# Mutating a minibinder against a neomenthol dehydrogenase-like protein

An arginine on a target loop offers a positive charge beside a largely hydrophobic site built from helix and strand residues. The target is a (+)-neomenthol dehydrogenase-like protein from flowering plants, possibly just one domain, and the binder has 71 residues. All structures and binding effects here are computed rather than measured, and may be mistaken.

Target: MEEAICRPTSKRIAVVTGANKGIGLEIVKQLASNGVMVLLTARDVKRGTEAVEKLKESGFSDVVFHQLDVADTSSIASLADFIKTQFGKLDILVNNAAILGIIVDLQHLDSSTKESMEQSGA

Starting binder: QAYLYINGKKVLEAESDGFQISRIRFIDDTVFLVAVVDEDDPDRYRRYAFRPDGSRIELDDVPEEYLRLIQ

Predicted structure:
């Protein structure tokens, strides 16, 4: 596999949950305006993708969409893997909802702790 | 409940269900300003300041011109 992935950026990397509209979208704009690379996350792929496209048309170039369903542990794991692969770090997490699972999974980026919240057997 | 993590550490946890992070400013790579607001009472809001490493700064130590950017 060719690993000519984008070089790690010196910019800080942020994730914002529920960010395709409203307060979350405004937070994305504010962070991106201050030199932060922002992952705009939303459950709805279409709405999230459209939000990022509009932001790029408005001049916010440091925004990337990633799907996130905070109730879905595989969705959380997918986001964590994406961040690790593409950036190797996560500097800022803005979560306006109670998402215990995403906190645990994203903290795993800095250490290989094996405990997984999904083992609670929902 | 709203949470803010900087460098893998939880630096802010909203006190109750009604509070949300409503504004965030990162000024000149030196100060991270955060405003939270109570959804049930918009006149109830709180401001916090952090260094880029996540350590908290007292608002009295933040230049007033920066504080106006978050309010």
């Amino acid at each position: 596999m060719e690993e000519a992935i984008c070089r790690p950026t010196s910019k800080r990397i942020a994730v914002v949950t529920g960010a395709n509209k409203g307060i979350g979208l405004e937070i994305v704009k504010q962070l991106a305006s201050n030199g932060v690379m922002v992952l705009l996350t939303a459950r709805d792929v279409k709405r999230g993708t459209e939000a990022v496209e509009k932001l790029k048309e408005s001049g916010f170039s440091d925004v990337v969409f990633h799907q996130l369903d905070v109730a879905d542990t595989s969705s959380i794991a997918s986001l964590a893997d994406f961040i690790k692969t593409q950036f190797g770090k996560l500097d800022i997490l803005v979560n306006n909802a109670a998402i215990l699972g995403i906190i645990v999974d994203l903290q795993h980026l800095d250490s290989s702790t094996k405990e997984s919240m999904e083992q609670s057997g929902a | 409940q709203a949470y803010l993590y900087i460098n893998g550490k939880k630096v802010l946890e909203a006190e109750s269900d009604g509070f949300q992070i409503s504004r965030i400013r990162f000024i000149d790579d030196t100060v991270f300003l955060v405003a939270v607001v109570d959804e049930d009472d918009p006149d109830r809001y709180r401001r916090y300041a952090f260094r880029p490493d996540g350590s908290r700064i007292e608002l009295d130590d933040v230049p007033e011109e920066y504080l106006r950017l978050i309010q």

Initially, binder Tyr3, Tyr5 and Asn7, along and just beyond the first strand, form backbone hydrogen bonds with target Asn95, Leu93 and Asp91. On the binder's third strand, Ile21 and Ile24 rest against target Ile27 and Val94. Binder Asp29 forms a salt bridge with that arginine, Arg12.

Each step mutates the current lead, the best binder so far.

## Step 1

Is the Y3H, S22L, I24N variant an improvement or a regression over the starting binder?

Prediction: A regression, so the start stays. Binder Ile24 lies against target Ile27, Leu31 and Val94, hydrophobic company that probably suits asparagine poorly. The variant cannot be placed reliably, however, and the other mutations may contribute.

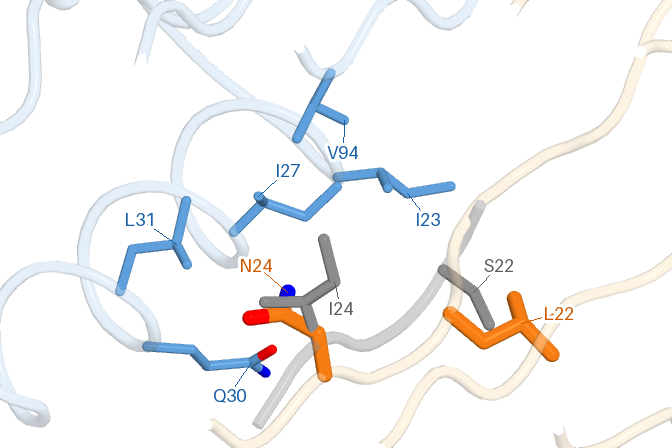
I24N and S22L overlaid on the earlier pose, with old side chains gray, new ones orange, and target Ile23, Ile27, Leu31 and Val94 blue. In every panel, a dashed line is a polar contact in that particular model; the text goes by what most predictions agree on, which may be fewer bonds.

## Step 2

Do Y3W, G8N and R23A tend to improve or spoil modelled binding?

Prediction: They tend to spoil it and are dropped. Binder Gly8 and Arg23 only graze the target, whereas Tyr3 sits against target Asn95. Tryptophan might crowd the paired strands, though no dependable structure confirms this.

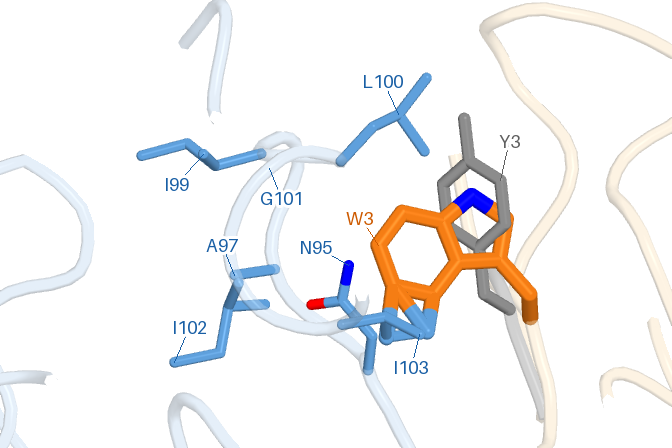
Y3W near target Asn95, Ile102 and Ile103.

## Step 3

Suppose Y3F, Q20L and T30D are introduced. What happens to binding?

Prediction: It likely improves, and this becomes the current lead. Binder Phe3 keeps tyrosine's backbone bond and packing with target Asn95, Leu20 replaces glutamine against target Asn96, and loop position 30 still makes no lasting contact. Less polar side chains may be easier to bury, but the unchanged contacts do not explain the gain.

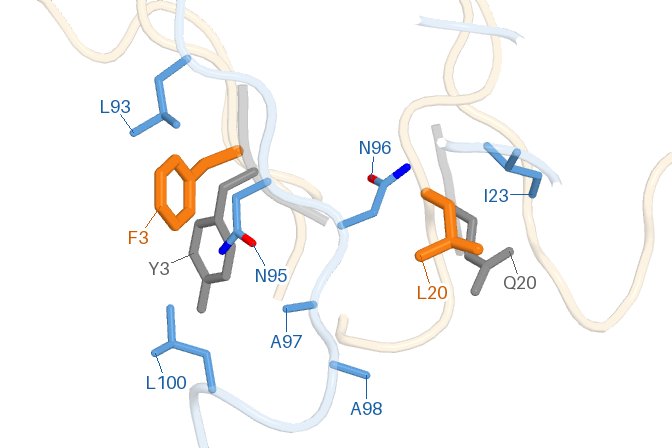
Y3F and Q20L near target Leu93, Asn95 and Asn96.

## Step 4

A colleague expects the Y5R, I24P, L69D variant to bind more poorly than the current lead. Does it?

Prediction: Yes, far more poorly, and it is discarded. No bound arrangement is convincing. Proline removes a backbone NH and could distort the strand where binder Ile24 meets target Ile27, Leu31 and Val94. Arginine brings charge where binder Tyr5 covers target Leu93, while losing helical Leu69 might destabilize the binder itself.

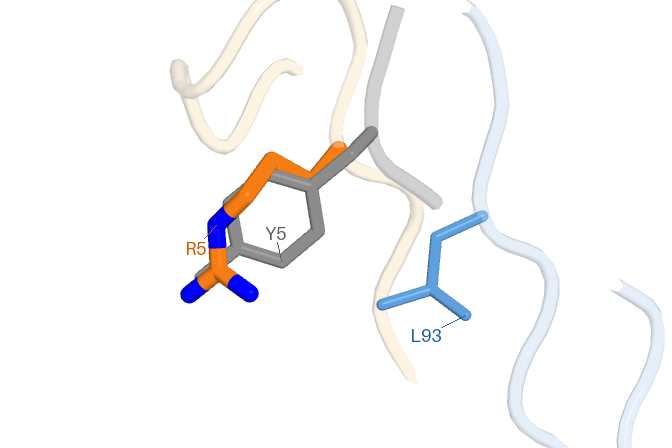
Y5R overlaid on the earlier pose beside target Leu93.

## Step 5

Is the F3Y, I21V, F26W variant an improvement or a regression?

Prediction: A large regression, so the current lead stands. Binder Phe26 fits against target Arg12, Asn34 and Val36, where tryptophan may be too bulky. The other mutations restore a hydroxyl near target Asn95 and shorten a side chain against Val94. With the variant's placement uncertain, the cause stays open.

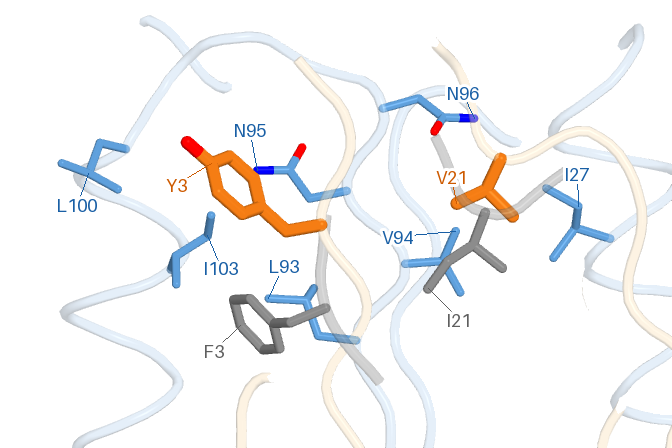
F3Y and I21V near target Ile27, Val94 and Asn95.

## Step 6

Would L4M, I21F and R23F be expected to improve or spoil binding?

Prediction: They spoil it badly and are not kept. Binder Leu4 and Ile21 both press against target Val94, while Arg23 skims the target's helix. Reshaping both partners of Val94, one into a rigid ring, plausibly disrupts the fit, though the new contacts cannot be established.

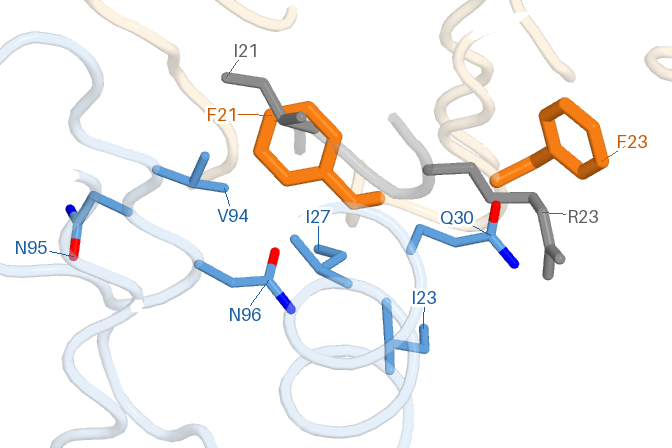
I21F and R23F near target Ile27, Gln30 and Val94.

## Step 7

What happens to binding if Y5M and N7A are introduced?

Prediction: It likely improves, and both enter the current lead. The backbone bonds to target Leu93 and Asp91 survive, as they require no particular side chain. Binder Met5 still covers Leu93 and also reaches target Gln107. Its flexibility may help, but its effect cannot be separated from that of Ala7.

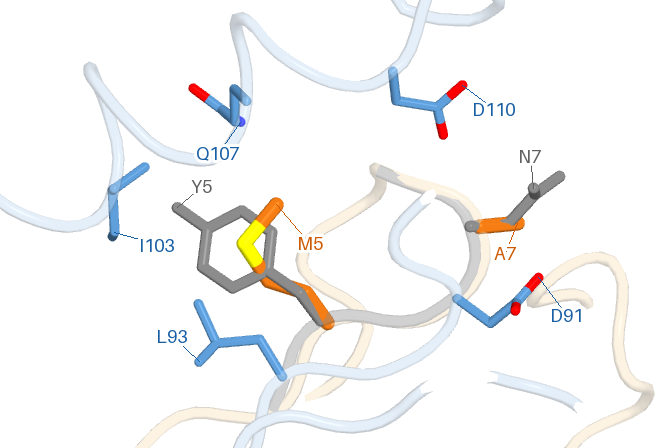
Y5M and N7A near target Asp91, Leu93 and Gln107, with the old binder overlaid on the new pose.

## Step 8

Is the L20Q, I21V, I24G variant computed to bind more poorly, as a colleague suspects?

Prediction: Yes, by a wide margin, so the current lead remains. The variant finds no clear seat on the target. Glycine removes the binder side chain touching target Ile27 and Leu31 and may loosen the strand, although two neighboring positions also change.

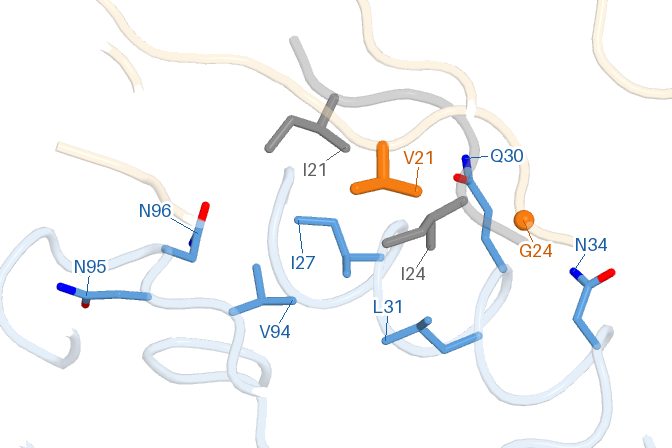
I21V and I24G near target Ile27, Leu31 and Val94.

## Step 9

Is I21V with F26L an improvement or a regression?

Prediction: Neither; it performs on par and is not adopted. Binder Val21 retains the contacts with target Val94 and Asn96 and adds Ile27. Binder Leu26 loses phenylalanine's packing against target Arg12 and Val36 but keeps the hydrogen bond to Asn34. This suggests that I21V alone does not explain steps 5 and 8.

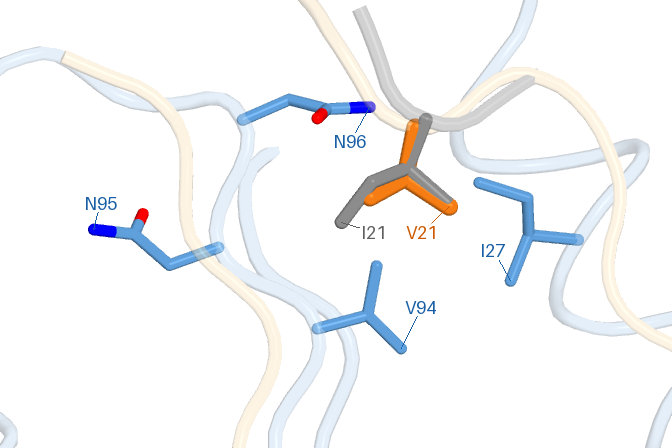
I21V beside target Ile27, Val94 and Asn96.

## Step 10

Do R23Q, F32I and P52M tend to improve or spoil predicted binding?

Prediction: They tend to improve it, and all are carried forward. Binder Met52 keeps proline's contact with target Arg12 and reaches Ile92, which binder position 32 gives up. Binder Asp29 gains a backbone hydrogen bond to Arg12.

There are costs: binder Gln23 only brushes target Gln30, binder Arg25 stops packing there, and binder Phe26 loses its Arg12 contact and its bond to target Asn34. Methionine's reach may help offset these, but no variant isolates it.

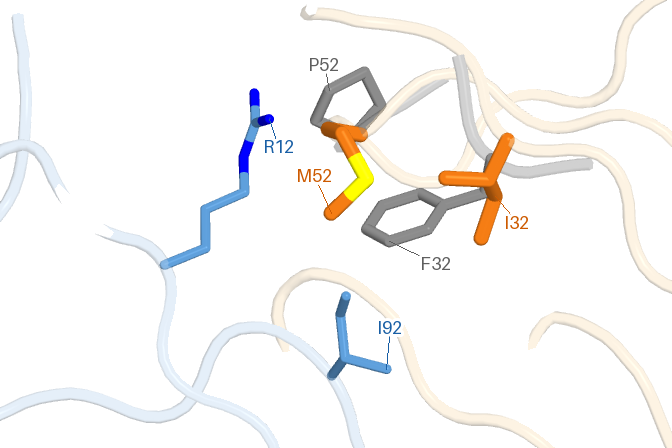
P52M and F32I near target Arg12 and Ile92.

## Step 11

Suppose the binder receives A7Y and I21Q. How does binding respond?

Prediction: It probably weakens sharply, and neither is kept. Glutamine puts a polar amide where binder Ile21 meets hydrophobic target Val94, and tyrosine adds bulk beside the backbone bond to target Asp91. Either could explain why no trustworthy complex emerges.

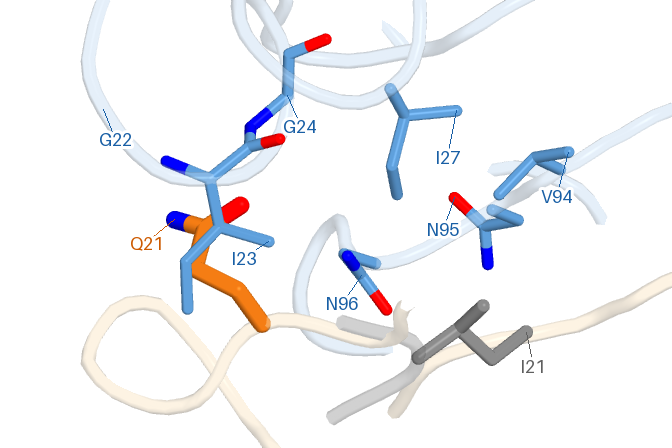
I21Q overlaid on the earlier pose near target Ile27, Val94 and Asn96.

## Step 12

A colleague predicts poorer binding with F19W, D41N and Y45L. Does the computation agree?

Prediction: No, binding is comparable, and the current lead stays. None of these binder positions holds a persistent target contact before or after, which fits the outcome.

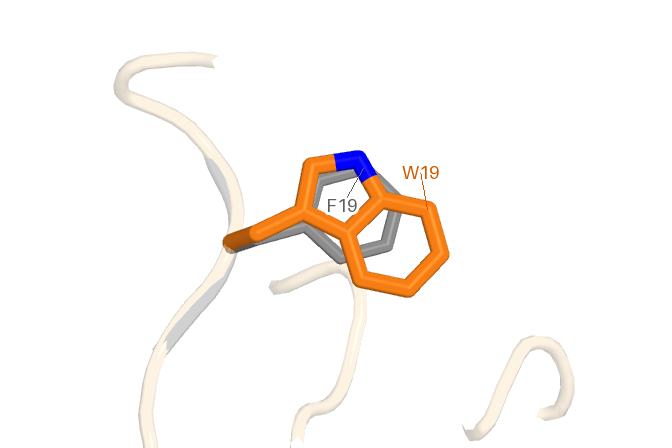
F19W, with no target residue near enough to draw.

## Step 13

Is the A2L, I6N, M52V variant an improvement or a regression?

Prediction: A large regression, and it is set aside. Its binding geometry is unresolved. Valine may be too short to span target Arg12 and Ile92 as binder Met52 does. Alternatively, leucine could crowd target Asn96, or asparagine could unsettle the binder's first strand.

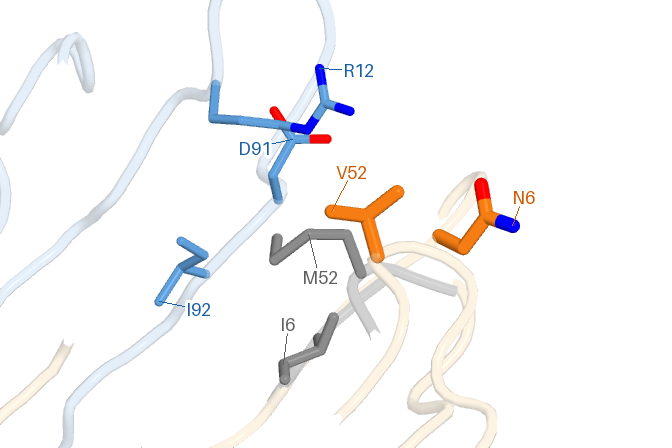
M52V and I6N near target Arg12, Asp91 and Ile92.

## Step 14

Do P63S and I70V improve or spoil modelled binding?

Prediction: They seem to do neither and are left out. Both sit in binder loops that never settle against the target. Elsewhere, binder Ile24 regains contact with target Val94, without evident benefit.

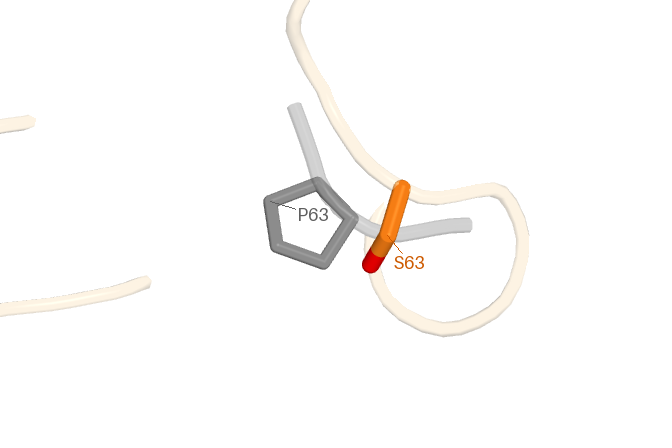
P63S, with no target residue within drawing range.

## Step 15

Suppose F3I, F26L and D30L are introduced. What becomes of binding?

Prediction: Probably little changes, so the current lead is retained. Binder Ile3 keeps the backbone bond to target Asn95 but packs against Ile103 instead of Leu93, Asn95 and Ile102. Binder Leu26 trades packing with target Leu31 and Asn34 for an Arg12 contact and a hydrogen bond to Asn34. Binder position 30 loses its faint contact with Arg12. Gains and losses elsewhere appear to balance.

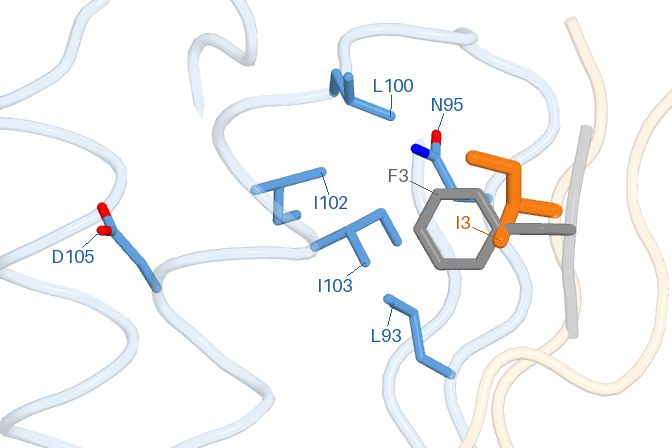
F3I near target Leu93, Asn95, Ile102 and Ile103.

## Step 16

Does D28S with P63S give poorer predicted binding, as a colleague thinks?

Prediction: No, it is comparable, and the current lead is unchanged. Neither binder position engages the target consistently with either side chain, so the interface presumably has little to lose.

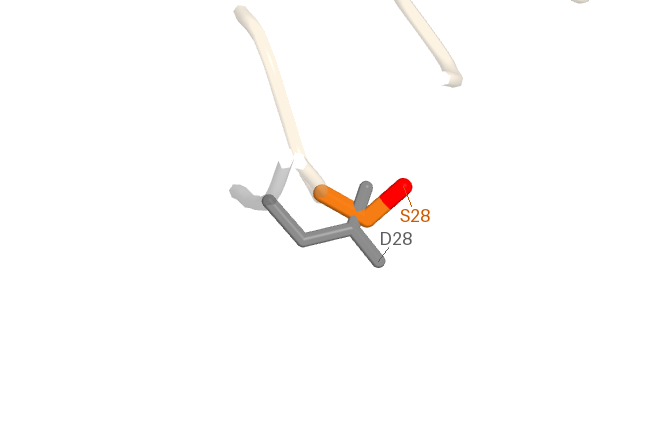
D28S, with no target residue close enough to show.

## What the target favors

The best design comes from step 10 and carries Y3F, Y5M, N7A, Q20L, R23Q, T30D, F32I and P52M. It is predicted to bind far better than the start, with a confidently modelled interface.

Final binder: QAFLMIAGKKVLEAESDGFLISQIRFIDDDVILVAVVDEDDPDRYRRYAFRMDGSRIELDDVPEEYLRLIQ

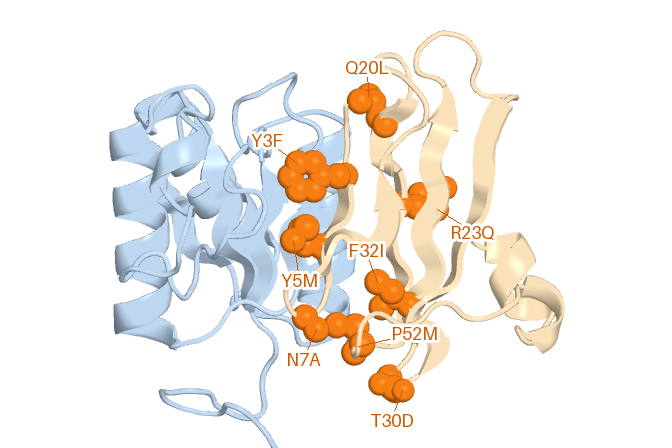
The final complex, with the target pale blue, the binder pale orange and side chains that differ from the start as orange spheres.

The predictions favor a binder whose backbone at positions 3, 5 and 7 pairs with target Asn95, Leu93 and Asp91. Phenylalanine or isoleucine suits position 3, and methionine at 5 works together with alanine at 7.

Around that pairing, they favor hydrophobic binder side chains: Leu4 and isoleucine or valine at 21 against target Val94, Ala2 and Leu20 beside target Asn96, and phenylalanine or leucine at 26 near target Asn34. Binder Ile24 keeps a backbone hydrogen bond to target Gln30. Target Arg12 is met by the binder's acidic Asp29 and long, flexible Met52, which also reaches target Ile92.

The predictions discourage asparagine, proline or glycine at binder position 24, glutamine or phenylalanine at 21, tryptophan at 3 or 26, and valine at 52. Each appears only alongside other mutations, so these cautions remain inferences.